# An antibody Fv against a DUF3253 domain

A tyrosine stands on the first helix of this target, with charged residues on one side of it and a hydrophobic stretch of a second helix nearby. The target is a DUF3253 domain-containing protein from leotiomyceta, possibly a single domain of it, and the binder is an antibody Fv.

Target sequence: MEEPRDILYSHLSNLLNTREYPKTICPSEVARALSRSDLDLLHAESWRDTMPSIRELVWAMRDAGEVEILQKGEVLENDVGLEQIKGPIRARKTQP

Starting Fv: VH: EVQLVQSGAEVKKPGESLKISCKASGYKFTLYLIGWVRQMPGKGLEWMGIISSGLGTTRYSPSFQGQVTISADKSISTAYLQWSSLKASDTAMYYCARLDILNLYLDYWGQGTLVTVSS VL: DIQMTQSPSSLSASVGDRVTITCQASQDVRKLLNWYQQKPGKAPKLLIYDASTLQTGVPSRFSGSGSGTDFTLTISSLQPEDIATYYCQQTKPFSPSTFGQGTKVEIK

Structure prediction before any mutation:
């Protein structure tokens, strides 16, 4: 069964796993990797429509301890929420 | 149907190593996390740590950091908890459980693995 | 660390009684609070997540409420199969998750 979250998480996880630390990914890399079939399941007309959902998932992954989120080269402080952020973000896997 | 099946009970001596397993089935292993919970005899539940099955990242409760190793092998949908040198104080029931990343609750639990460490 | 304190530590009640268990967090955990039931000799089972959302398959006599630091699990009419120890758990990001010490519920 292909749930929207499962599609996005699989793409995010694959990209994060292949990006060598300390390099980061941009959420738009995930969006642009979605196939037409993926977009149809997500009810999106274009990859840009998926960006809010991808950002929400990235924040959930941060809260779960899977990734850290960066802006302007700096890791965001723990108490910064998605609603407080303006401008582009990047993410990478957390290191133990 | 989601299932987490843990390895059998262990009777060990202090200083021995041990690796116990938690095999998942009925869902896509790499889309969830696995957490480990300790319950010492007659005591409550203690959070030990988690592993992201998809990313391989781990987080430990401070009490357990450096005391155990959590790992996973996604090719066989299995998570592990291991000690390099057991102590008598490690005697406990150990549970694995699945976590939903969006809410971080433990929705499916393994049956537990009893570890007894005594001379 | 966020400490979770449950009250009472144990209780004894009759079948049909309304049972209330409380859980107090040492810091604001918003609604990131789950409840688990552990019957004797068994693994724990999720009852309630996000303070008040009932897990699928859990009887409607169970309910949860609260936010911030004060949370309540209620069993509206205690049944014999509800003999168990109940645990709360907070899952606030960037703090280690912690369980309350447990509340043992017995039948008189």
């Amino acid at each position: 069964m292909e749930e929207p979250r499962d599609i996005l998480y699989s793409h995010l996880s694959n990209l994060l796993n292949t990006r060598e630390y300390p390099k980061t990914i941009c959420p738009s890399e995930v969006a642009r990797a979605l196939s037409r079939s993926d977009l149809d399941l997500l009810h999106a007309e274009s990859w840009r429509d998926t960006m809010p959902s991808i950002r929400e998932l990235v924040w959930a992954m941060r809260d779960a301890g899977e990734v850290e989120i960066l802006q302007k080269g700096e890791v965001l402080e723990n108490d910064v929420g998605l609603e407080q952020i303006k401008g582009p973000i990047r993410a990478r896997k957390t290191q133990p | 149907e989601v299932q987490l099946v843990q390895s059998g009970a262990e009777v060990k001596k202090p200083g021995e190593s041990l690796k116990i397993s938690c095999k998942a089935s009925g869902y896509k292993f790499t889309l969830y996390l696995i957490g480990w919970v300790r319950q010492m005899p007659g005591k409550g539940l203690e959070w030990m740590g988690i592993i992201s099955s998809g990313l391989g990242t781990t987080r430990y409760s401070p009490s357990f950091q450096g005391q155990v190793t959590i790992s996973a092998d996604k090719s066989i949908s299995t998570a592990y908890l291991q000690w390099s040198s057991l102590k008598a104080s490690d005697t406990a029931m150990y549970y694995c459980a699945r976590l939903d990343i969006l809410n971080l609750y433990l929705d499916y639990w393994g049956q537990g693995t009893l570890v007894t460490v005594s001379s | 660390d966020i400490q979770m304190t449950q009250s009472p530590s144990s209780l004894s009640a009759s079948v049909g009684d309304r049972v209330t268990i409380t859980c107090q967090a040492s810091q604001d955990v918003r609604k990131l609070l789950n409840w688990y039931q552990q019957k004797p000799g068994k693994a724990p089972k999720l009852l309630i997540y996000d303070a008040s959302t009932l897990q699928t398959g859990v009887p409607s006599r169970f309910s949860g409420s609260g936010s911030g630091t004060d949370f309540t699990l209620t069993i509206s009419s205690l049944q014999p199969e509800d003999i168990a120890t109940y645990y709360c758990q907070q899952t606030k990001p960037f703090s280690p998750s912690t369980f309350g010490q447990g509340t043992k519920v017995e039948i008189k």

All structures and binding effects here are computed, not measured. Numbering runs sequentially along each chain. Antibody residues carry VH or VL, and all others, including that tyrosine, Tyr9, belong to the target. Each candidate is made from, and compared with, the best design so far, the incumbent.

## The loops around Tyr9

What follows from mutating VH leucine 31 to alanine, VH aspartate 100 to histidine and VH isoleucine 101 to valine? The leucine, in CDR-H1, lies against Asp6 and Tyr9. In CDR-H3, the aspartate pairs with Arg5 and the isoleucine touches Tyr9, Met61, Ala64 and Glu66. The combination is predicted to be strongly deleterious. No reliable pose emerges, though shrinking two neighbors of Tyr9 may leave it poorly covered.

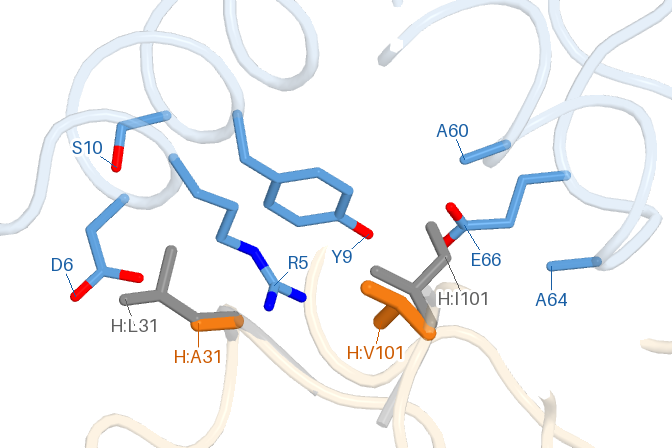
VH isoleucine 101 to valine and VH leucine 31 to alanine, overlaid on the earlier pose near Asp6, Tyr9 and Ala64, with old side chains gray, new ones orange and target residues blue. The close-ups each come from a single predicted structure, whose polar contacts are dashed; the discussion ignores those that don't recur across predictions.

What if VH leucine 31 to alanine comes with VH leucine 55 to phenylalanine and VL arginine 30 to lysine? VH Leu55, in CDR-H2, contacts Ser13, Leu16, Glu66 and Lys93, while the arginine has no lasting contact. This candidate scores far below the incumbent. Its placement is too uncertain to show which mutation is responsible.

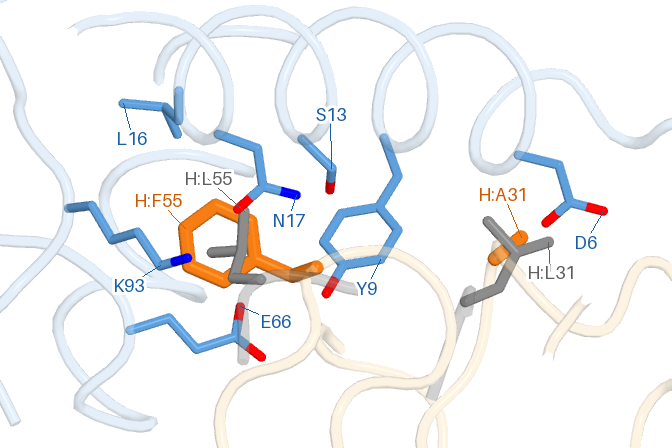
VH leucine 55 to phenylalanine and VH leucine 31 to alanine, with Tyr9, Ser13, Leu16 and Glu66.

How does VH glycine 54 to alanine fare alongside VH leucine 31 to alanine and VH isoleucine 101 to valine? The glycine's backbone hydrogen-bonds to Asn17. The calculation strongly disfavors the trio and settles on no clear binding mode.

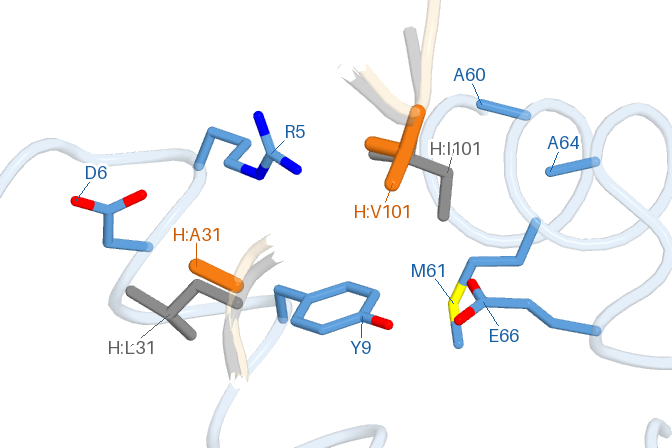
VH isoleucine 101 to valine and VH leucine 31 to alanine, overlaid on the earlier pose near Tyr9 and Met61.

And VH leucine 31 to alanine with only VH isoleucine 101 to valine, both at residues touching Tyr9? The pair is expected to reduce affinity greatly. Again there is no dependable pose, so these two truncations suffice to unsettle the starting complex.

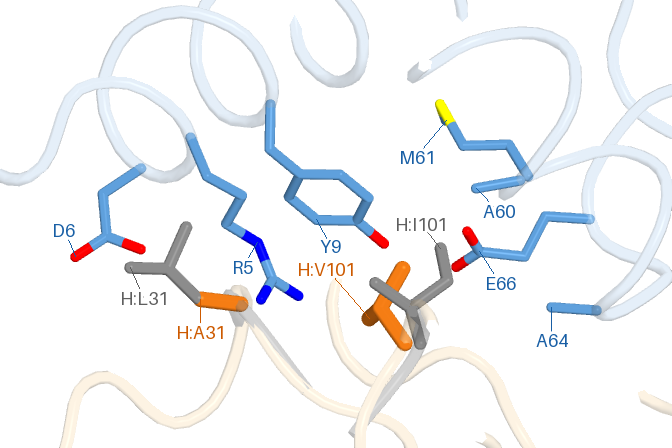
VH isoleucine 101 to valine and VH leucine 31 to alanine, superimposed on the earlier pose beside Asp6, Tyr9 and Ala64.

## Both helices and their charges

What do VH lysine 28 to isoleucine, VH leucine 55 to phenylalanine and VH leucine 104 to lysine do together? The lysine pairs with Glu2, VH Leu55 sits by Ser13 and Leu16, and VH Leu104 rests on Ala64. The modelled interaction gets stronger, and this candidate becomes the incumbent. VH Phe55 reaches Met61, VH Lys104 forms a salt bridge with Asp63, and VH Arg59 now bonds to the Arg62 backbone. A larger hydrophobic contact and a new charge pair plausibly outweigh the lost links to Glu2 and Asn17, though credit cannot be divided.

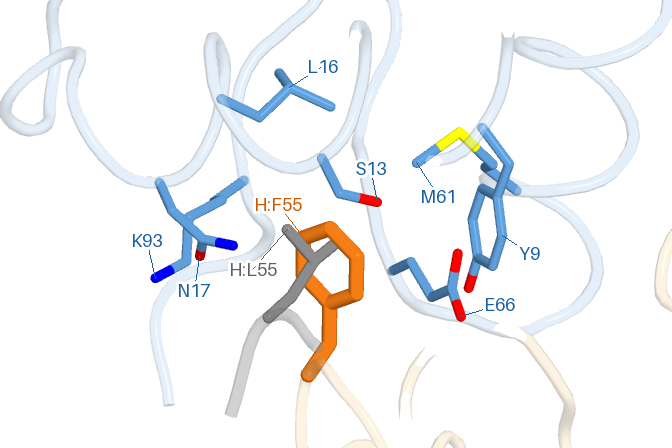
VH leucine 55 to phenylalanine among Ser13, Leu16, Met61 and Lys93.

On this background, what comes of VH leucine 31 to alanine with VH leucine 106 to phenylalanine? VH Leu31 now touches Asp6, Tyr9 and Ser10 and bonds to Arg5 through its backbone, whereas VH Leu106 has no steady contact. The candidate scores far below the incumbent. The alanine only grazes Asp6 and Tyr9, and the phenylalanine finds no partner. Every candidate with this alanine has fallen, suggesting that a methyl group is too short here.

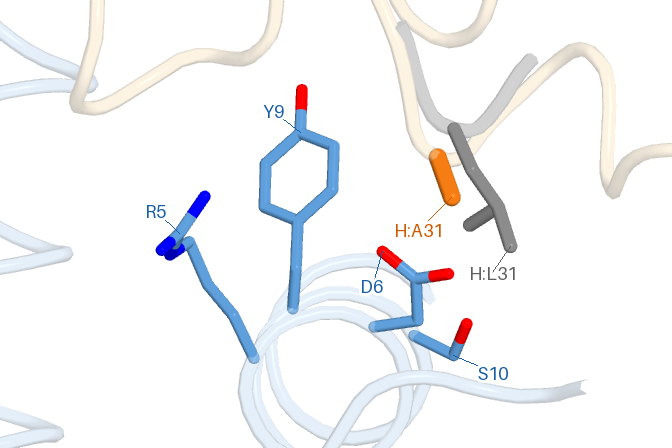
VH leucine 31 to alanine beside Arg5, Asp6, Tyr9 and Ser10.

What about VH aspartate 100 to histidine, VH isoleucine 101 to valine and VL glutamine 55 to histidine? The aspartate pairs with Arg5, the isoleucine touches Tyr9, Ala60, Met61 and Ala64, and the glutamine makes no regular contact. The set is predicted to be beneficial and is carried forward. VH His100 bonds to the Arg5 backbone and lies against Arg5 and Tyr9, VH Val101 gives up only Ala64, and VL His55 stays unengaged. VH Tyr32 gains a bond to Asp6. Ring packing and added hydrogen bonds may more than repay the lost salt bridge.

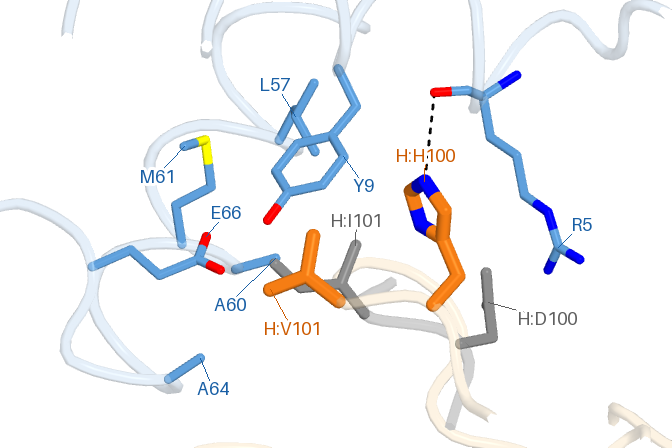
VH isoleucine 101 to valine and VH aspartate 100 to histidine, with Arg5, Tyr9, Ala60 and Met61.

## CDR-H2 and its neighbors

Where do VH phenylalanine 55 to asparagine, VH arginine 59 to isoleucine and VH aspartate 107 to glycine lead? The ring spans Tyr9, Ser13, Leu16, Met61, Glu66 and Lys93. The arginine bonds to the backbone of Arg62 and Asp63, and the aspartate pairs with Arg5. The modelled interaction gets much weaker. The asparagine merely brushes Glu66, the isoleucine keeps only a contact with Ala64, and the glycine touches nothing. Losing packing and polar anchors together probably explains the drop.

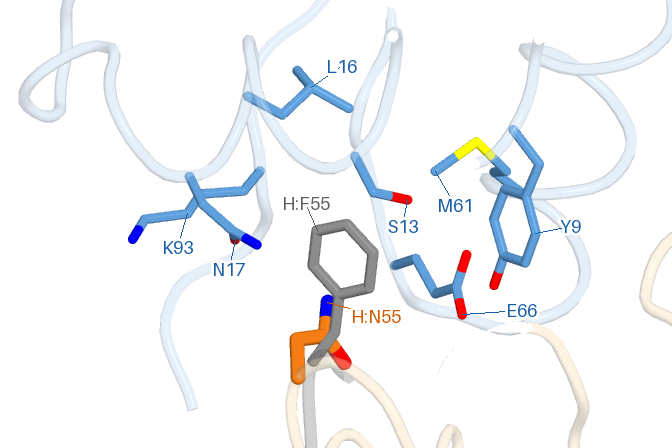
VH phenylalanine 55 to asparagine, with Tyr9, Leu16, Met61 and Glu66.

How does the calculation treat VH phenylalanine 55 to glutamate, VH threonine 57 to tyrosine and VH valine 101 to leucine? Beside the ring's broad patch, the threonine bonds to the Ala64 backbone and touches Gly65, and the valine meets Tyr9, Ala60 and Met61. It disfavors them heavily and yields no trustworthy pose. A carboxylate near Leu16, Met61 and Glu66 is one plausible cause.

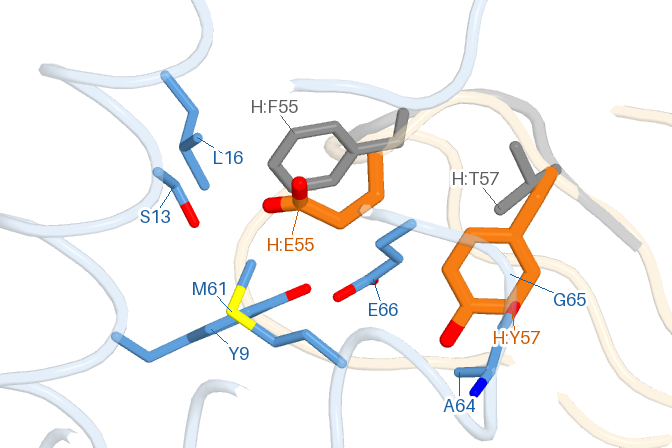
VH phenylalanine 55 to glutamate and VH threonine 57 to tyrosine, overlaid on the earlier pose near Met61, Gly65 and Glu66.

What happens with VH phenylalanine 55 to asparagine and VH histidine 100 to asparagine, replacing two rings that touch Tyr9? Predicted affinity is greatly reduced. VH Asn55 just skims Glu66 and Lys93, while VH Asn100 touches Arg5 without the backbone bond. These small amides seem unable to cover the same surface.

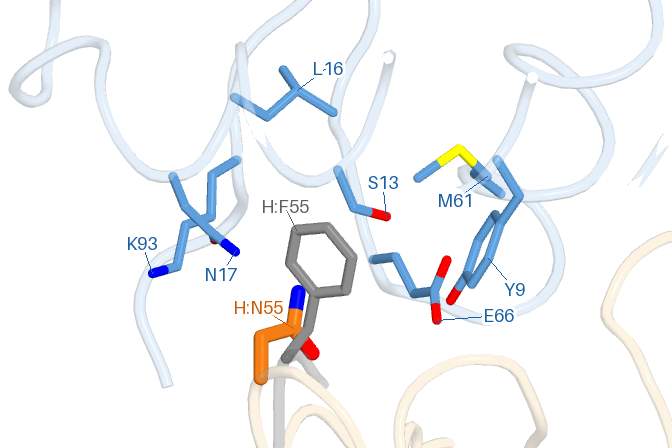
VH phenylalanine 55 to asparagine near Leu16, Met61, Glu66 and Lys93.

What is the effect of VH leucine 33 to asparagine with VH threonine 57 to leucine? The leucine lightly touches Tyr9, Ala64 and Glu66, and the threonine bonds to the Ala64 backbone. The pair is predicted to be strongly deleterious, with no secure pose. Leucine lacks threonine's hydroxyl, and VH Leu33 may support the surrounding loops, but both explanations are conjecture.

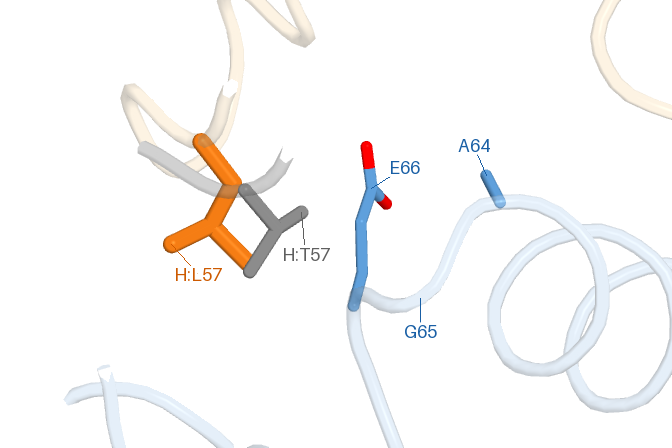
VH threonine 57 to leucine beside Ala64, Gly65 and Glu66.

How do VH phenylalanine 55 to isoleucine and VH histidine 100 to glycine compare with the rings they replace, one by Met61 and one on Arg5? They score far below the incumbent. The isoleucine keeps all of the phenylalanine's partners except Tyr9, but the glycine makes no steady contact, and VH Thr57 loses Ala64 and Gly65. The emptied position 100 may account for much of the loss.

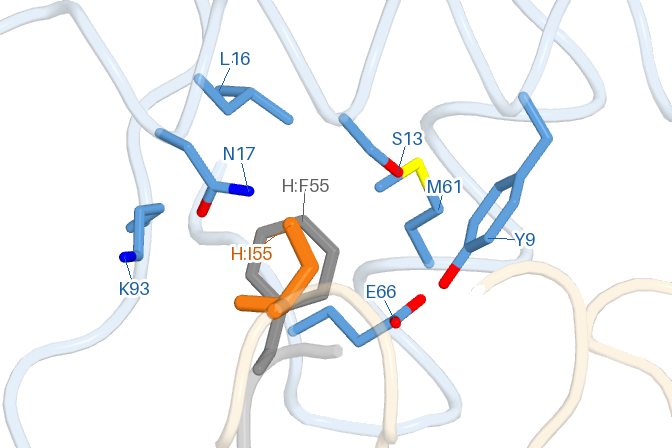
VH phenylalanine 55 to isoleucine among Ser13, Leu16, Met61 and Lys93.

What of VH leucine 31 to glutamine, VH leucine 33 to glycine and VH phenylalanine 55 to tyrosine? VH Leu31 now lies on Tyr9 and Ser10, and the other two also border Tyr9. The candidate is strongly disfavored by the calculation and cannot be placed with confidence. With two hydrophobic CDR-H1 side chains gone, the tyrosine's hydroxyl cannot be judged separately.

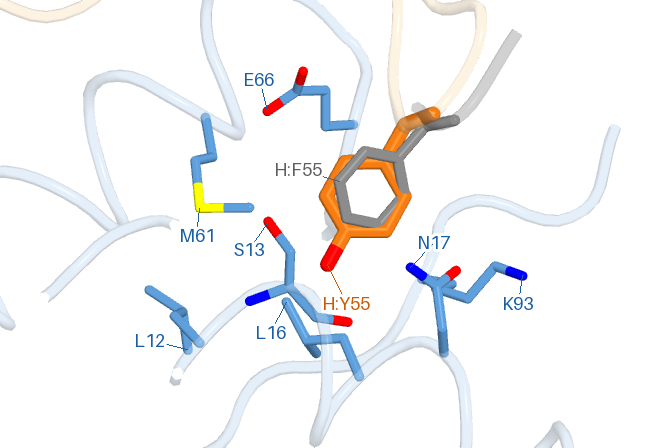
VH phenylalanine 55 to tyrosine, overlaid on the earlier pose near Leu12, Leu16 and Met61.

What results from VH phenylalanine 55 to tryptophan with VH leucine 102 to isoleucine? The ring sits between the two helices, and the leucine touches Glu56 and Leu57. The modelled interaction weakens greatly. The tryptophan trades Tyr9 for Asn17, the isoleucine adds Ala60, and VH His100 loses its bond to Arg5. These modest changes do not explain so large a fall.

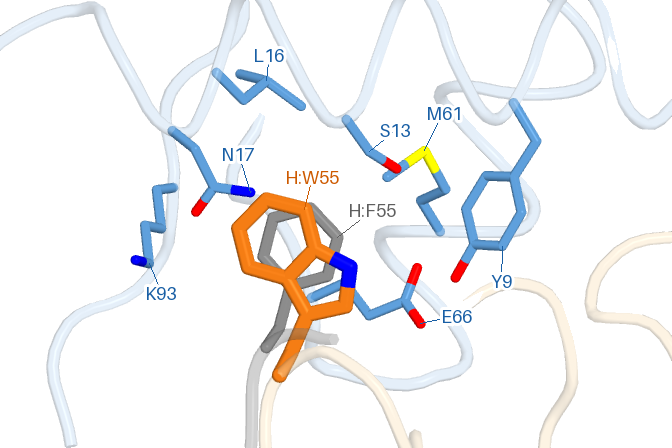
VH phenylalanine 55 to tryptophan, with Tyr9, Leu16, Asn17 and Met61.

## CDR-H3 and CDR-H2 across the site

How does CDR-H3 respond to VH valine 101 to methionine, VH leucine 102 to lysine and VH lysine 104 to alanine? These residues meet the second helix at Ala60 and Met61, Glu56 and Leu57, and Asp63, respectively. The mutations are expected to reduce affinity sharply. No convincing pose remains, but alanine cannot keep the salt bridge, and the longer side chains may crowd the helix.

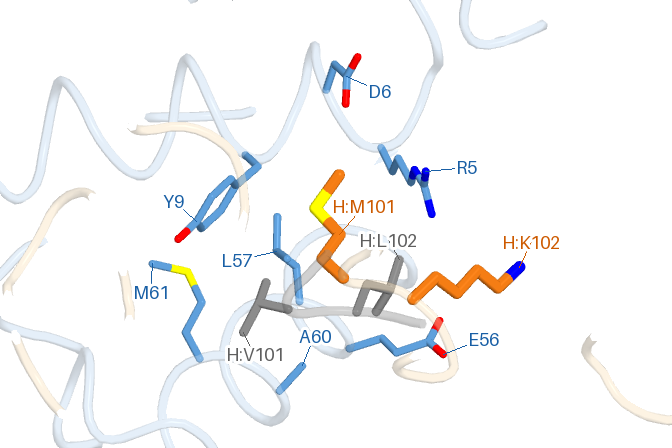
VH valine 101 to methionine and VH leucine 102 to lysine, overlaid on the earlier pose near Tyr9, Leu57 and Met61.

What follows VH glycine 54 to alanine with VH histidine 100 to arginine? The glycine currently has no stable contact, and the histidine lies on Arg5 and Tyr9. This pair is expected to enhance affinity and becomes the incumbent. VH Arg100 forms salt bridges with Glu2, Glu3 and Asp6, and the VH Ala54 backbone bonds to Asn17. A long cationic side chain appears well matched to that acidic cluster, although the alanine may contribute too.

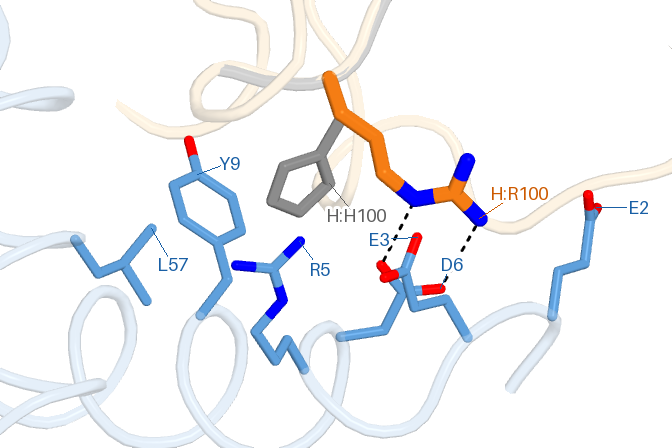
VH histidine 100 to arginine, with Glu2, Glu3, Arg5 and Asp6.

What if three starting residues return, through VH alanine 54 to glycine, VH phenylalanine 55 to leucine and VH valine 101 to isoleucine? The alanine and phenylalanine both meet Asn17, and the valine touches Tyr9, Ala60 and Met61. The candidate scores far below the incumbent. The isoleucine keeps those partners, but the glycine scarcely reaches Asn17 and the leucine holds only Glu66 and Lys93, which points to CDR-H2 as the likely cause.

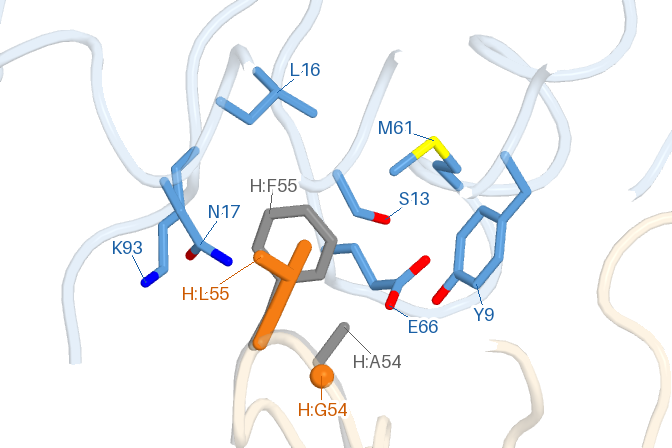
VH phenylalanine 55 to leucine and VH alanine 54 to glycine, with Leu16, Asn17, Glu66 and Lys93.

How do VH serine 52 to histidine and VH arginine 59 to leucine fare? The serine hydrogen-bonds to Glu66, and the arginine to the backbone of Arg62 and Asp63. They are predicted to be strongly deleterious, leaving the pose unresolved. Histidine may be too bulky for the serine's place, and leucine's side chain cannot donate hydrogen bonds.

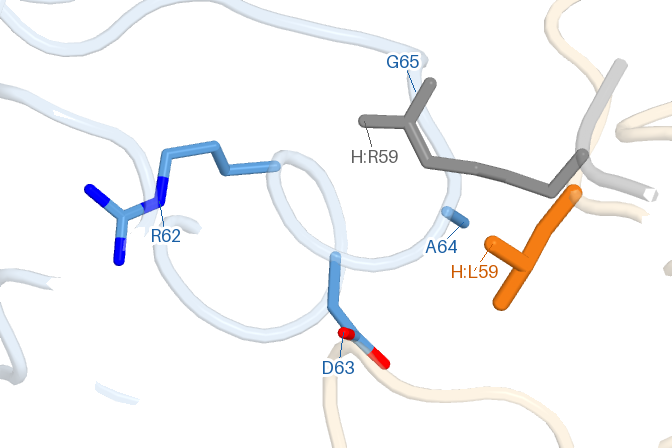
VH arginine 59 to leucine, overlaid on the earlier pose beside Arg62, Asp63 and Ala64.

## The assembled interface

The best design carries VH Ile28, Ala54, Phe55, Arg100, Val101 and Lys104, together with VL His55. It scores far above the start, and its predicted interface is confident.

Final Fv: VH: EVQLVQSGAEVKKPGESLKISCKASGYIFTLYLIGWVRQMPGKGLEWMGIISSAFGTTRYSPSFQGQVTISADKSISTAYLQWSSLKASDTAMYYCARLRVLNKYLDYWGQGTLVTVSS VL: DIQMTQSPSSLSASVGDRVTITCQASQDVRKLLNWYQQKPGKAPKLLIYDASTLHTGVPSRFSGSGSGTDFTLTISSLQPEDIATYYCQQTKPFSPSTFGQGTKVEIK

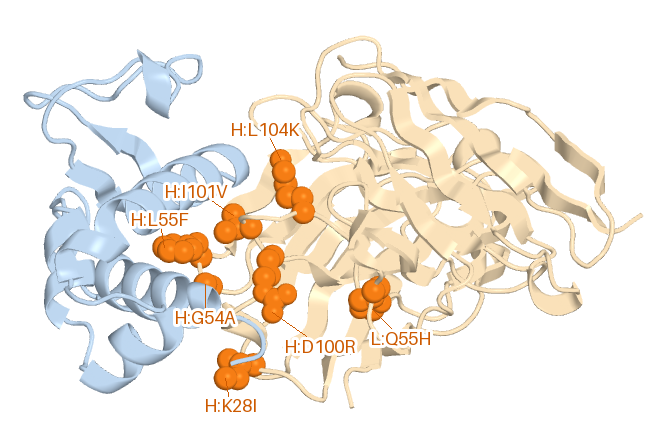
The whole final complex, with the target pale blue, the binder pale orange and side chains that differ from the start as orange spheres.

The predictions favor a hydrophobic center flanked by positive charges, supplied mostly by VH. In the center they prefer phenylalanine at VH 55 against Leu16 and Met61, with alanine beside it at VH 54. Compact valine at VH 101 meets Tyr9 and Ala60, and leucines remain at VH 31 and 102. At the edges, VH Arg100 faces Glu2, Glu3 and Asp6, VH Arg98 pairs with Glu2, and VH Lys104 pairs with Asp63. VH Ser52, Thr57 and Arg59 provide hydrogen bonds along the stretch from Arg62 to Glu66.

The calculations disfavor candidates that shorten VH Leu31, put a small polar or acidic residue at VH 55, leave VH 100 without a substantial side chain, or replace those CDR-H2 hydrogen-bond donors with bulky or nonpolar groups. Because the mutations come in combinations, these preferences are firmer as a pattern than at any single position.